Fitting a nanobody to an acidic face of acyl carrier protein

A surface that mixes carboxylates with exposed aliphatic side chains poses a dilemma: covering the greasy groups is favorable, but stripping water from the neighboring charges is costly unless they find new partners. The target here, acyl carrier protein from Flavobacterium, presented such a surface across helices and loops, and the binder was a nanobody. Binding was never measured; all structures and outcomes came from computational prediction.

Target sequence: MNKQETIQELKAIVKPYILNQEAFDSLTEDTDFINDLKINSANLVDVILDIEEKYNILIDNESMERMINVKAAMAIIETKLAEKSSESPEK

Starting nanobody: EVQLVESGGGQVETGGSLRLSCQASGSTSSIGRMAWFRQRPGKEREFVATIIWSDGSTTYGSSVKGRFTISRDNAKSTVYLQMNSLKPEDTAVYYCYAGTGGSRSWGQGTQVTVSS

Predicted starting complex, target first:
């Protein structure tokens, strides 16, 4: 999975919900959704649903609780995509 | 497409209990998760609780953890929010939310008012 492409995609997904433009402009893997971007907890559910829609994956509650920064989000996406590919494409 | 119909809102005294319901209709087999949000007067909408449709696992916002319980009835395509030990700060419009992977649905909102 191309990390730079995924970072750009996540940047687009979070853009409607951010309250800290400076952190958004300089977004990196270490950027925290709540503490850096100032996304409120309600909008994290929106971000998760946008990710699920974009990649056609289901993010379970355990993974949602771990999605604190961009790196965590990329890891979760990669894991869920790998699970989808190795199990069954027809599901 | 999924339609959501909320019920159970109203007025209740501090320390009381209330149960909200949200019935989904339409393409309900495609629901991946359901959730409750609320908007307190003068505040932004905030997360209350969510449930994963397939396994029933739940997550709660810190301000309601231990007092509120989200649950589901798959046969009725309905999610519930049991609210116990209610406080005046729980006064808000409560919204039901459903995610299908491909689309999202919001309920109309139901008013909960907790009097002292």
């Amino acid at each position: 999975m191309n990390k730079q492409e995924t970072i750009q995609e996540l940047k687009a997904i979070v853009k409607p919900y951010i309250l800290n433009q400076e952190a958004f402009d300089s977004l990196t893997e270490d950027t925290d959704f709540i503490n850096d971007l100032k996304i409120n907890s309600a909008n994290l559910v929106d971000v998760i649903l946008d990710i699920e829609e974009k990649y056609n994956i289901l993010i379970d509650n355990e993974s949602m609780e771990r999605m604190i920064n961009v790196k965590a989000a990329m890891a979760i996406i990669e894991t869920k995509l790998a699970e989808k590919s190795s199990e069954s494409p027809e599901k | 497409e999924v339609q959501l119909v909320e019920s159970g809102g109203g007025q209740v005294e501090t320390g009381g209990s209330l149960r909200l319901s949200c019935q989904a209709s339409g393409s309900t087999s495609s629901i991946g998760r359901m959730a409750w949000f609320r908007q307190r007067p003068g505040k932004e909408r905030e997360f209350v609780a969510t449930i994963i449709w397939s396994d029933g696992s739940t997550t709660y916002g810190s301000s309601v953890k231990g007092r509120f319980t989200i649950s589901r009835d798959n046969a009725k395509s309905t999610v519930y929010l049991q609210m116990n030990s209610l406080k005046p700060e729980d006064t808000a419009v409560y919204y039901c939310y459903a995610g299908t992977g491909g689309s999202r649905s919001w309920g109309q909102g139901t008013q909960v008012t907790v009097s002292s």

Numbering runs sequentially along each chain, not by an antibody scheme. Target residues are always labeled as such; all others belong to the binder.

In the starting design, the first lead, R33 of CDR1 lay against target L49, formed a salt bridge with target E52 and hydrogen-bonded to the backbone of target I59. In CDR2, S57 bonded to target N61 and T59 rested on target M64. In CDR3, Y97 and R104 met target L49, and R104 also paired with target D50 and E53. From the framework, F37 and F47 covered target V45, while R45 paired with target D46.

1. For S57A/S103G, predicted binding deteriorated relative to the current lead. S57 had hydrogen-bonded to target N61 through both backbone and side chain, whereas S103 in CDR3 only grazed target E53. The mutant could not be placed reliably. Losing the S57 hydroxyl may have mattered in this setting, but the two edits were not separated.

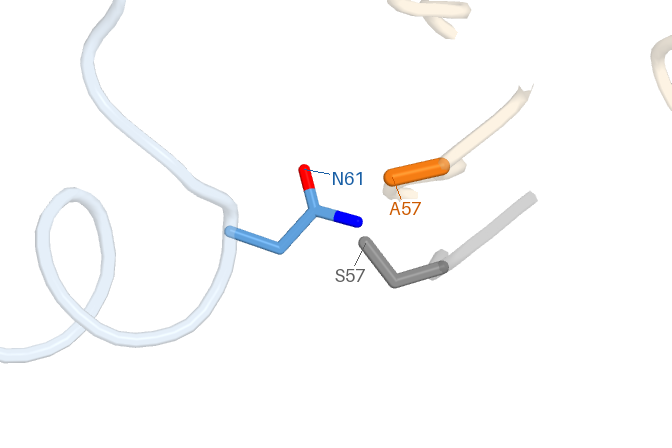
S57A beside target N61, with the old side chain gray, the new one orange and the target blue. These views use one predicted model apiece and draw its polar contacts as dashes; the text follows the consensus of the predictions, so the two can differ.

2. The R33L/S54A mutant was predicted to bind far more weakly than the current lead. S54 in CDR2 had no lasting contact, so suspicion fell on R33. Leucine could imitate its nonpolar contact with target L49, but could neither pair with target E52 nor donate a hydrogen bond to target I59. No dependable pose emerged.

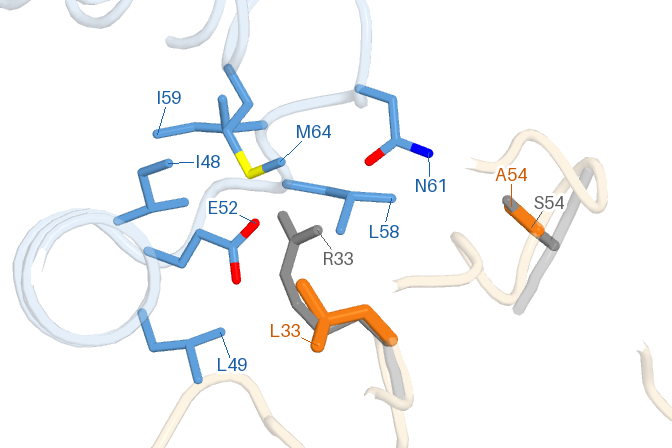
R33L/S54A laid onto the earlier pose, near target L49, E52 and I59.

3. Modelled affinity after G32K/I52F/T59S/G102F stood far below that of the current lead. G32 had lightly touched target L58, I52 the target stretch from L58 to N61, and G102 target E53. Larger residues there might have crowded the interface, while serine lacked the methyl group that T59 could offer target M64. Without a trustworthy pose, the cause stayed open.

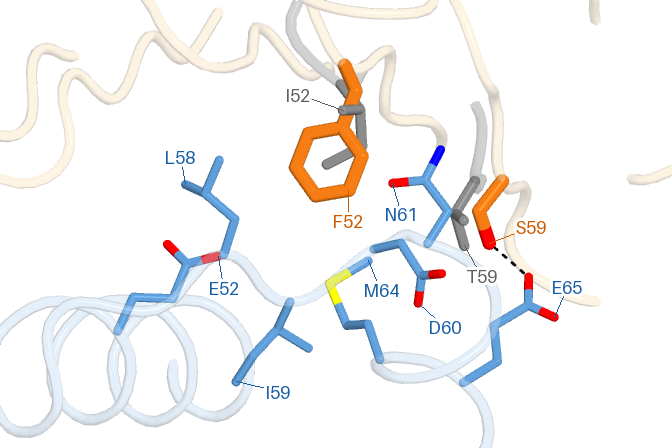
I52F/T59S with target L58, I59, D60, N61 and M64.

4. Bearing R33N/I52V/T58E/S103A, the binder was expected to bind less strongly than the current lead, and its placement was uncertain. Of the replaced residues, only R33 had made substantial contacts. Asparagine, neutral and much shorter, probably could not bridge target E52 and I59, although T58E, which added negative charge near an acidic surface, may also have contributed.

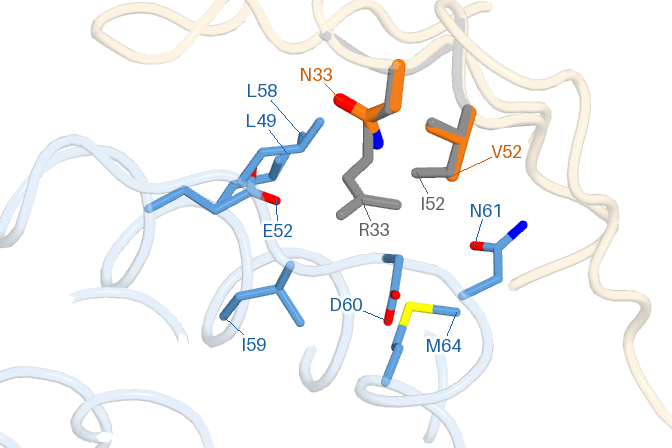
R33N/I52V overlaid on the earlier pose, with target L49, E52, I59 and D60.

5. G102R/R104M left computed affinity greatly diminished versus the current lead, with no reliable pose. Methionine could not keep the salt bridges from R104 to target D50 and E53. An arginine two positions earlier preserved the net charge of CDR3, so charge alone was apparently not enough.

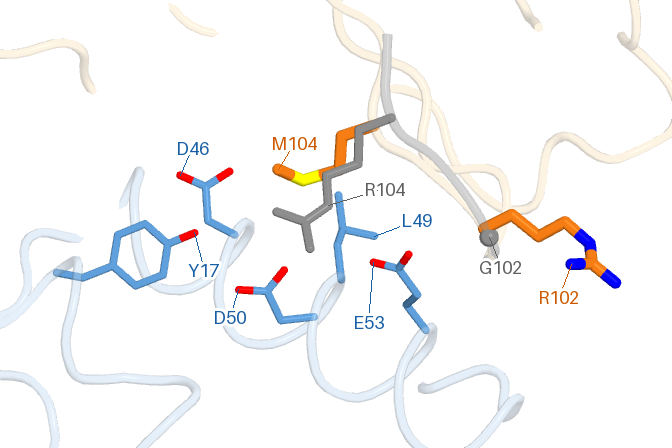
G102R/R104M laid onto the earlier pose, near target L49, D50 and E53.

6. With I52L/S54E, predicted binding persisted essentially unchanged, and the starting design remained the current lead. L52 settled against target D60, which isoleucine had only brushed, but T59 lost its contact with target M64. Gain and loss may have cancelled. E54, like the serine before it, did not engage the target.

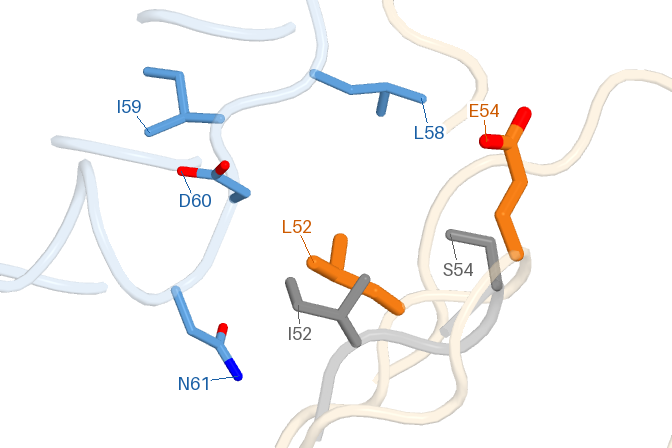
I52L/S54E beside target L58, I59, D60 and N61.

7. The G32L/T100L mutant showed stronger modelled binding than the current lead. In CDR1, L32 packed against target L58, which glycine had scarcely reached, while position 100 in CDR3 made no steady contact before or after. The T58 backbone gained a hydrogen bond to target N61, and T59 left target M64. Covering one leucine with another was a plausible benefit, though neither edit was tested alone. Both were carried forward.

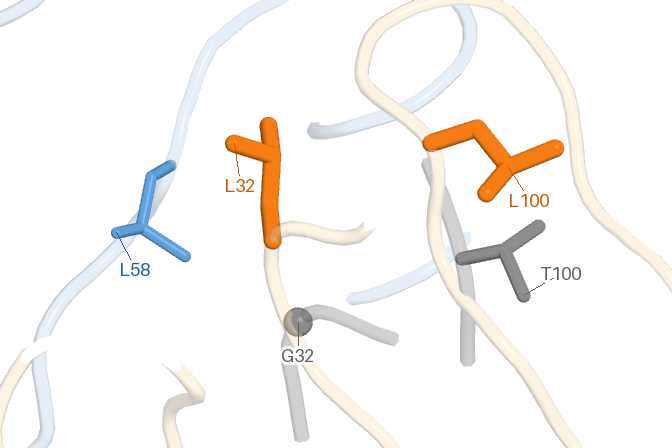
G32L/T100L with target L58.

8. Predicted affinity after T58I stood about level with that of the current lead. This CDR2 position bonded to target N61 through its backbone, and isoleucine kept that bond, which probably explains the tolerance. I52 gained contact with target L58 without evident benefit, and the edit was not kept.

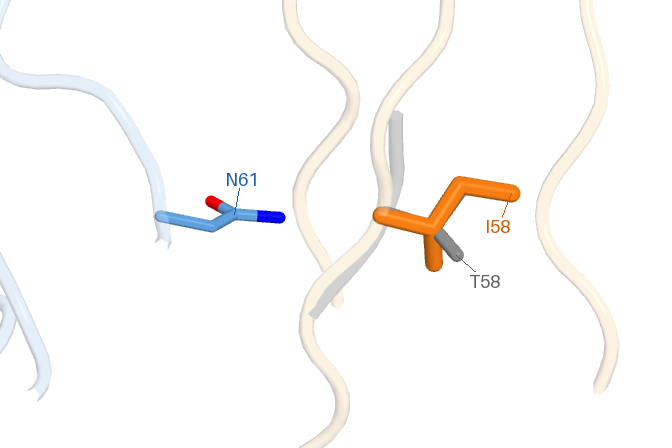
T58I beside target N61.

9. Carrying G99L, the binder was predicted to hold the target less strongly than the current lead. G99 in CDR3 had lacked a steady partner; leucine reached target E52, but L32 came off target L58. The new contact apparently did not repay the cost of fitting a side chain into the loop as it then stood.

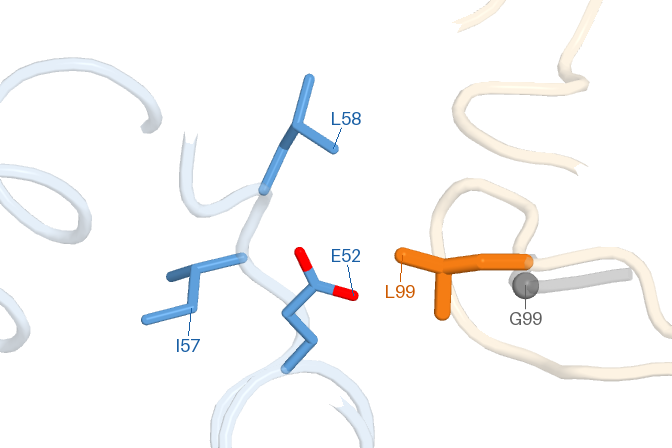
G99L with target E52, I57 and L58.

10. G99L/G101Y left computed affinity diminished versus the current lead. L99 now lay against target E52 and E53, while Y101 merely skimmed target N56, as glycine had. In this arrangement leucine may have shielded carboxylates from water while burying little hydrophobic surface in return.

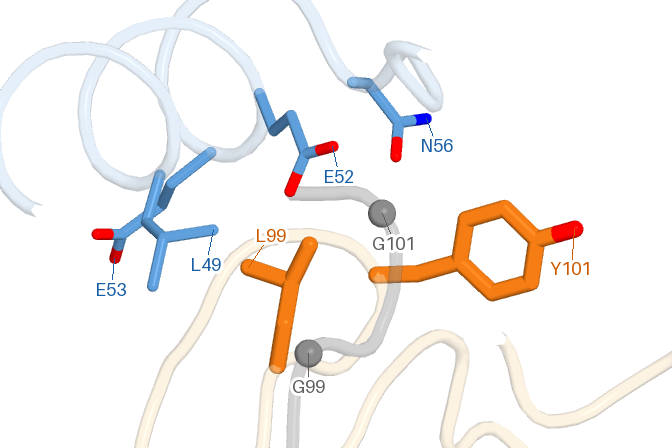
G99L/G101Y near target L49, E52, E53 and N56.

11. Introduced into the current lead, R104I gave a predicted affinity that was severely compromised. Arginine had formed salt bridges with target D50 and E53 and a hydrogen bond to the backbone of target L49. Isoleucine could supply none of these, and the mutant found no convincing pose. This single edit suggested that the lead's binding arrangement depended on those polar links.

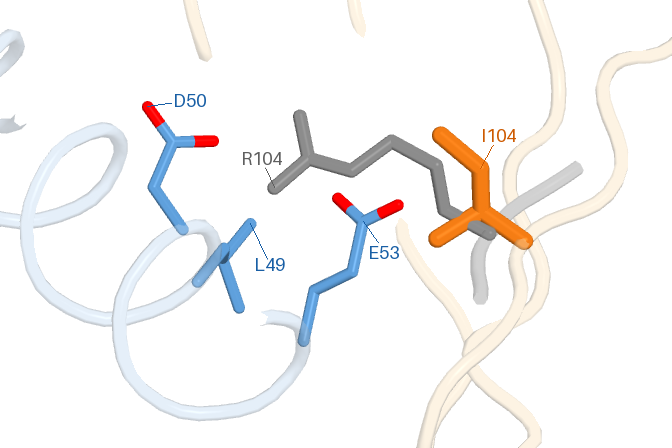
R104I beside target L49, D50 and E53.

12. For S57A/G99L/G101Y/R104I, predicted binding improved relative to the current lead, and all four edits were kept. The pose shifted. L99 reached target L58 as well as target E52, Y101 lay against target K84 and S88 and bonded to the latter's backbone, and I104 rested on target E53 without arginine's salt bridges. A57 gave up the hydrogen bond to target N61. Elsewhere, R33 gained target L58, F47 gained target L49 and a backbone hydrogen bond to target D46, and Y97 left target L49. Every one of these edits had appeared in a losing mutant; together they seemingly favored a different seating in which the new side chains fitted.

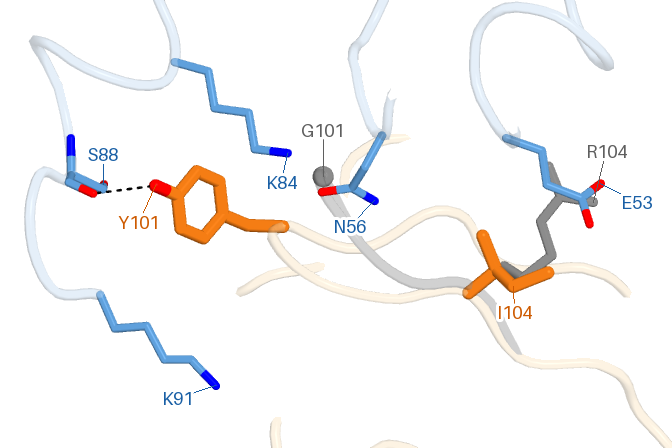
G101Y/R104I with the old binder laid onto the new pose, near target E53, N56, K84 and S88.

13. The I52V/T59P/Y101N/I104V mutant had far weaker modelled binding than the current lead and could not be positioned with confidence. The edits shortened I52 at target D60, Y101 at target K84 and S88, and I104 at target E53. Proline, replacing a threonine that now touched target V45, may also have distorted the CDR2 backbone. No single edit could be blamed.

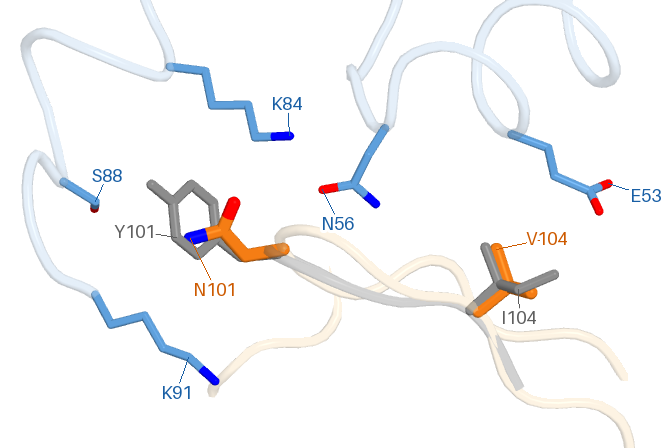
Y101N/I104V overlaid on the earlier pose, with target E53, K84 and S88.

14. Expected affinity after R33H/T59R stood far below that of the current lead, and the pose was unresolved. R33 had lain across target L49, E52 and L58 while keeping its salt bridge and its bond to target I59. Histidine, shorter and mostly neutral, was unlikely to do the same, but T59R also put a bulky charge near hydrophobic target V45.

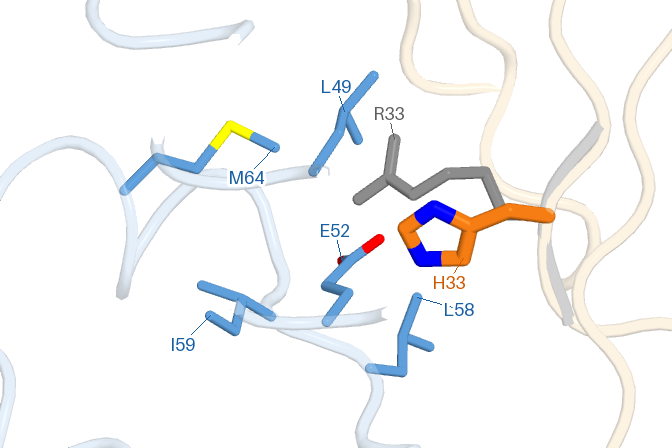
R33H laid onto the earlier pose, near target L49, E52, L58 and I59.

15. Bearing R33Y, the binder was predicted to bind far less strongly than the current lead, with no credible pose. Tyrosine offered bulk for target L49 and L58 and a hydrogen bond donor, but no positive charge for target E52. This isolated edit supported the inference that the position needed arginine's combination of reach, charge and hydrogen bonding.

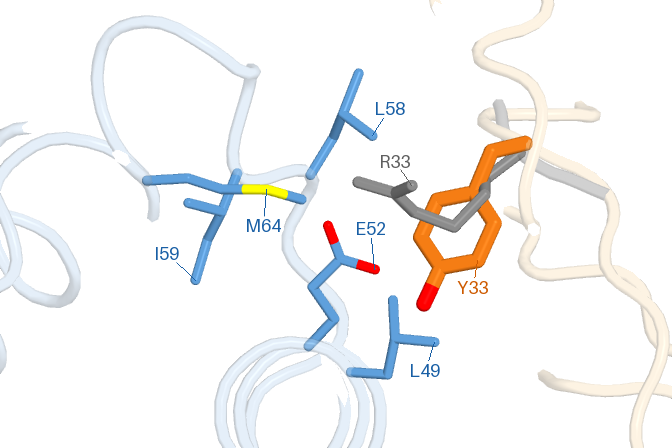
R33Y overlaid on the earlier pose, with target L49, E52, L58 and I59.

16. S103G left computed affinity improved over the current lead and was kept. The backbone hydrogen bond from S103 to target N56 dwindled to a light touch, and Y101 lost target K84, so the contacts did not explain the gain. Glycine may have relaxed the remodelled CDR3, a different setting from the one it met in mutant 1.

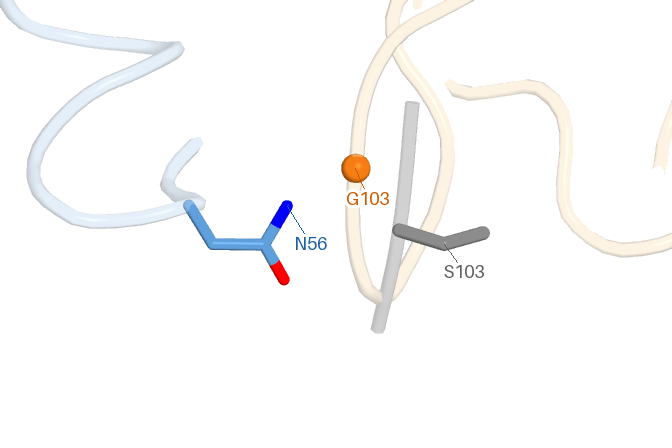
S103G beside target N56.

The best design overall was mutant 16, carrying G32L/S57A/G99L/T100L/G101Y/S103G/R104I. Its predicted binding was far better than that of the start, although confidence in the modelled interface was only moderate.

Final nanobody: EVQLVESGGGQVETGGSLRLSCQASGSTSSILRMAWFRQRPGKEREFVATIIWSDGATTYGSSVKGRFTISRDNAKSTVYLQMNSLKPEDTAVYYCYALLYGGISWGQGTQVTVSS

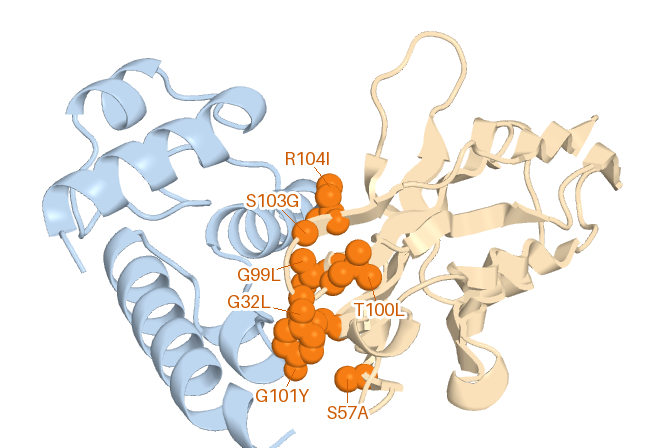
The final complex, with the target pale blue, the binder pale orange and side chains that differ from the start as orange spheres.

Above all, the predictions favored arginine at position 33, where it covered target L49 and L58, paired with target E52 and bonded to the backbone of target I59. Every mutant replacing it fared worse. Around it they favored nonpolar side chains: F37 and F47 on target L49, F47 also on target V45, I52 and L99 on target L58, and I104 on target E53. Hydrogen bonds completed the interface, from T59 and the T58 backbone to target N61, and from the L100 and G102 backbones to target N56, with glycine preferred at nearby position 103.

The predictions argued against removing R33 and against making CDR3 hydrophobic piecemeal. In the original pose, position 104 appeared to need arginine and position 99 did better as glycine; isoleucine and leucine there were favored only within the combination that reseated the binder.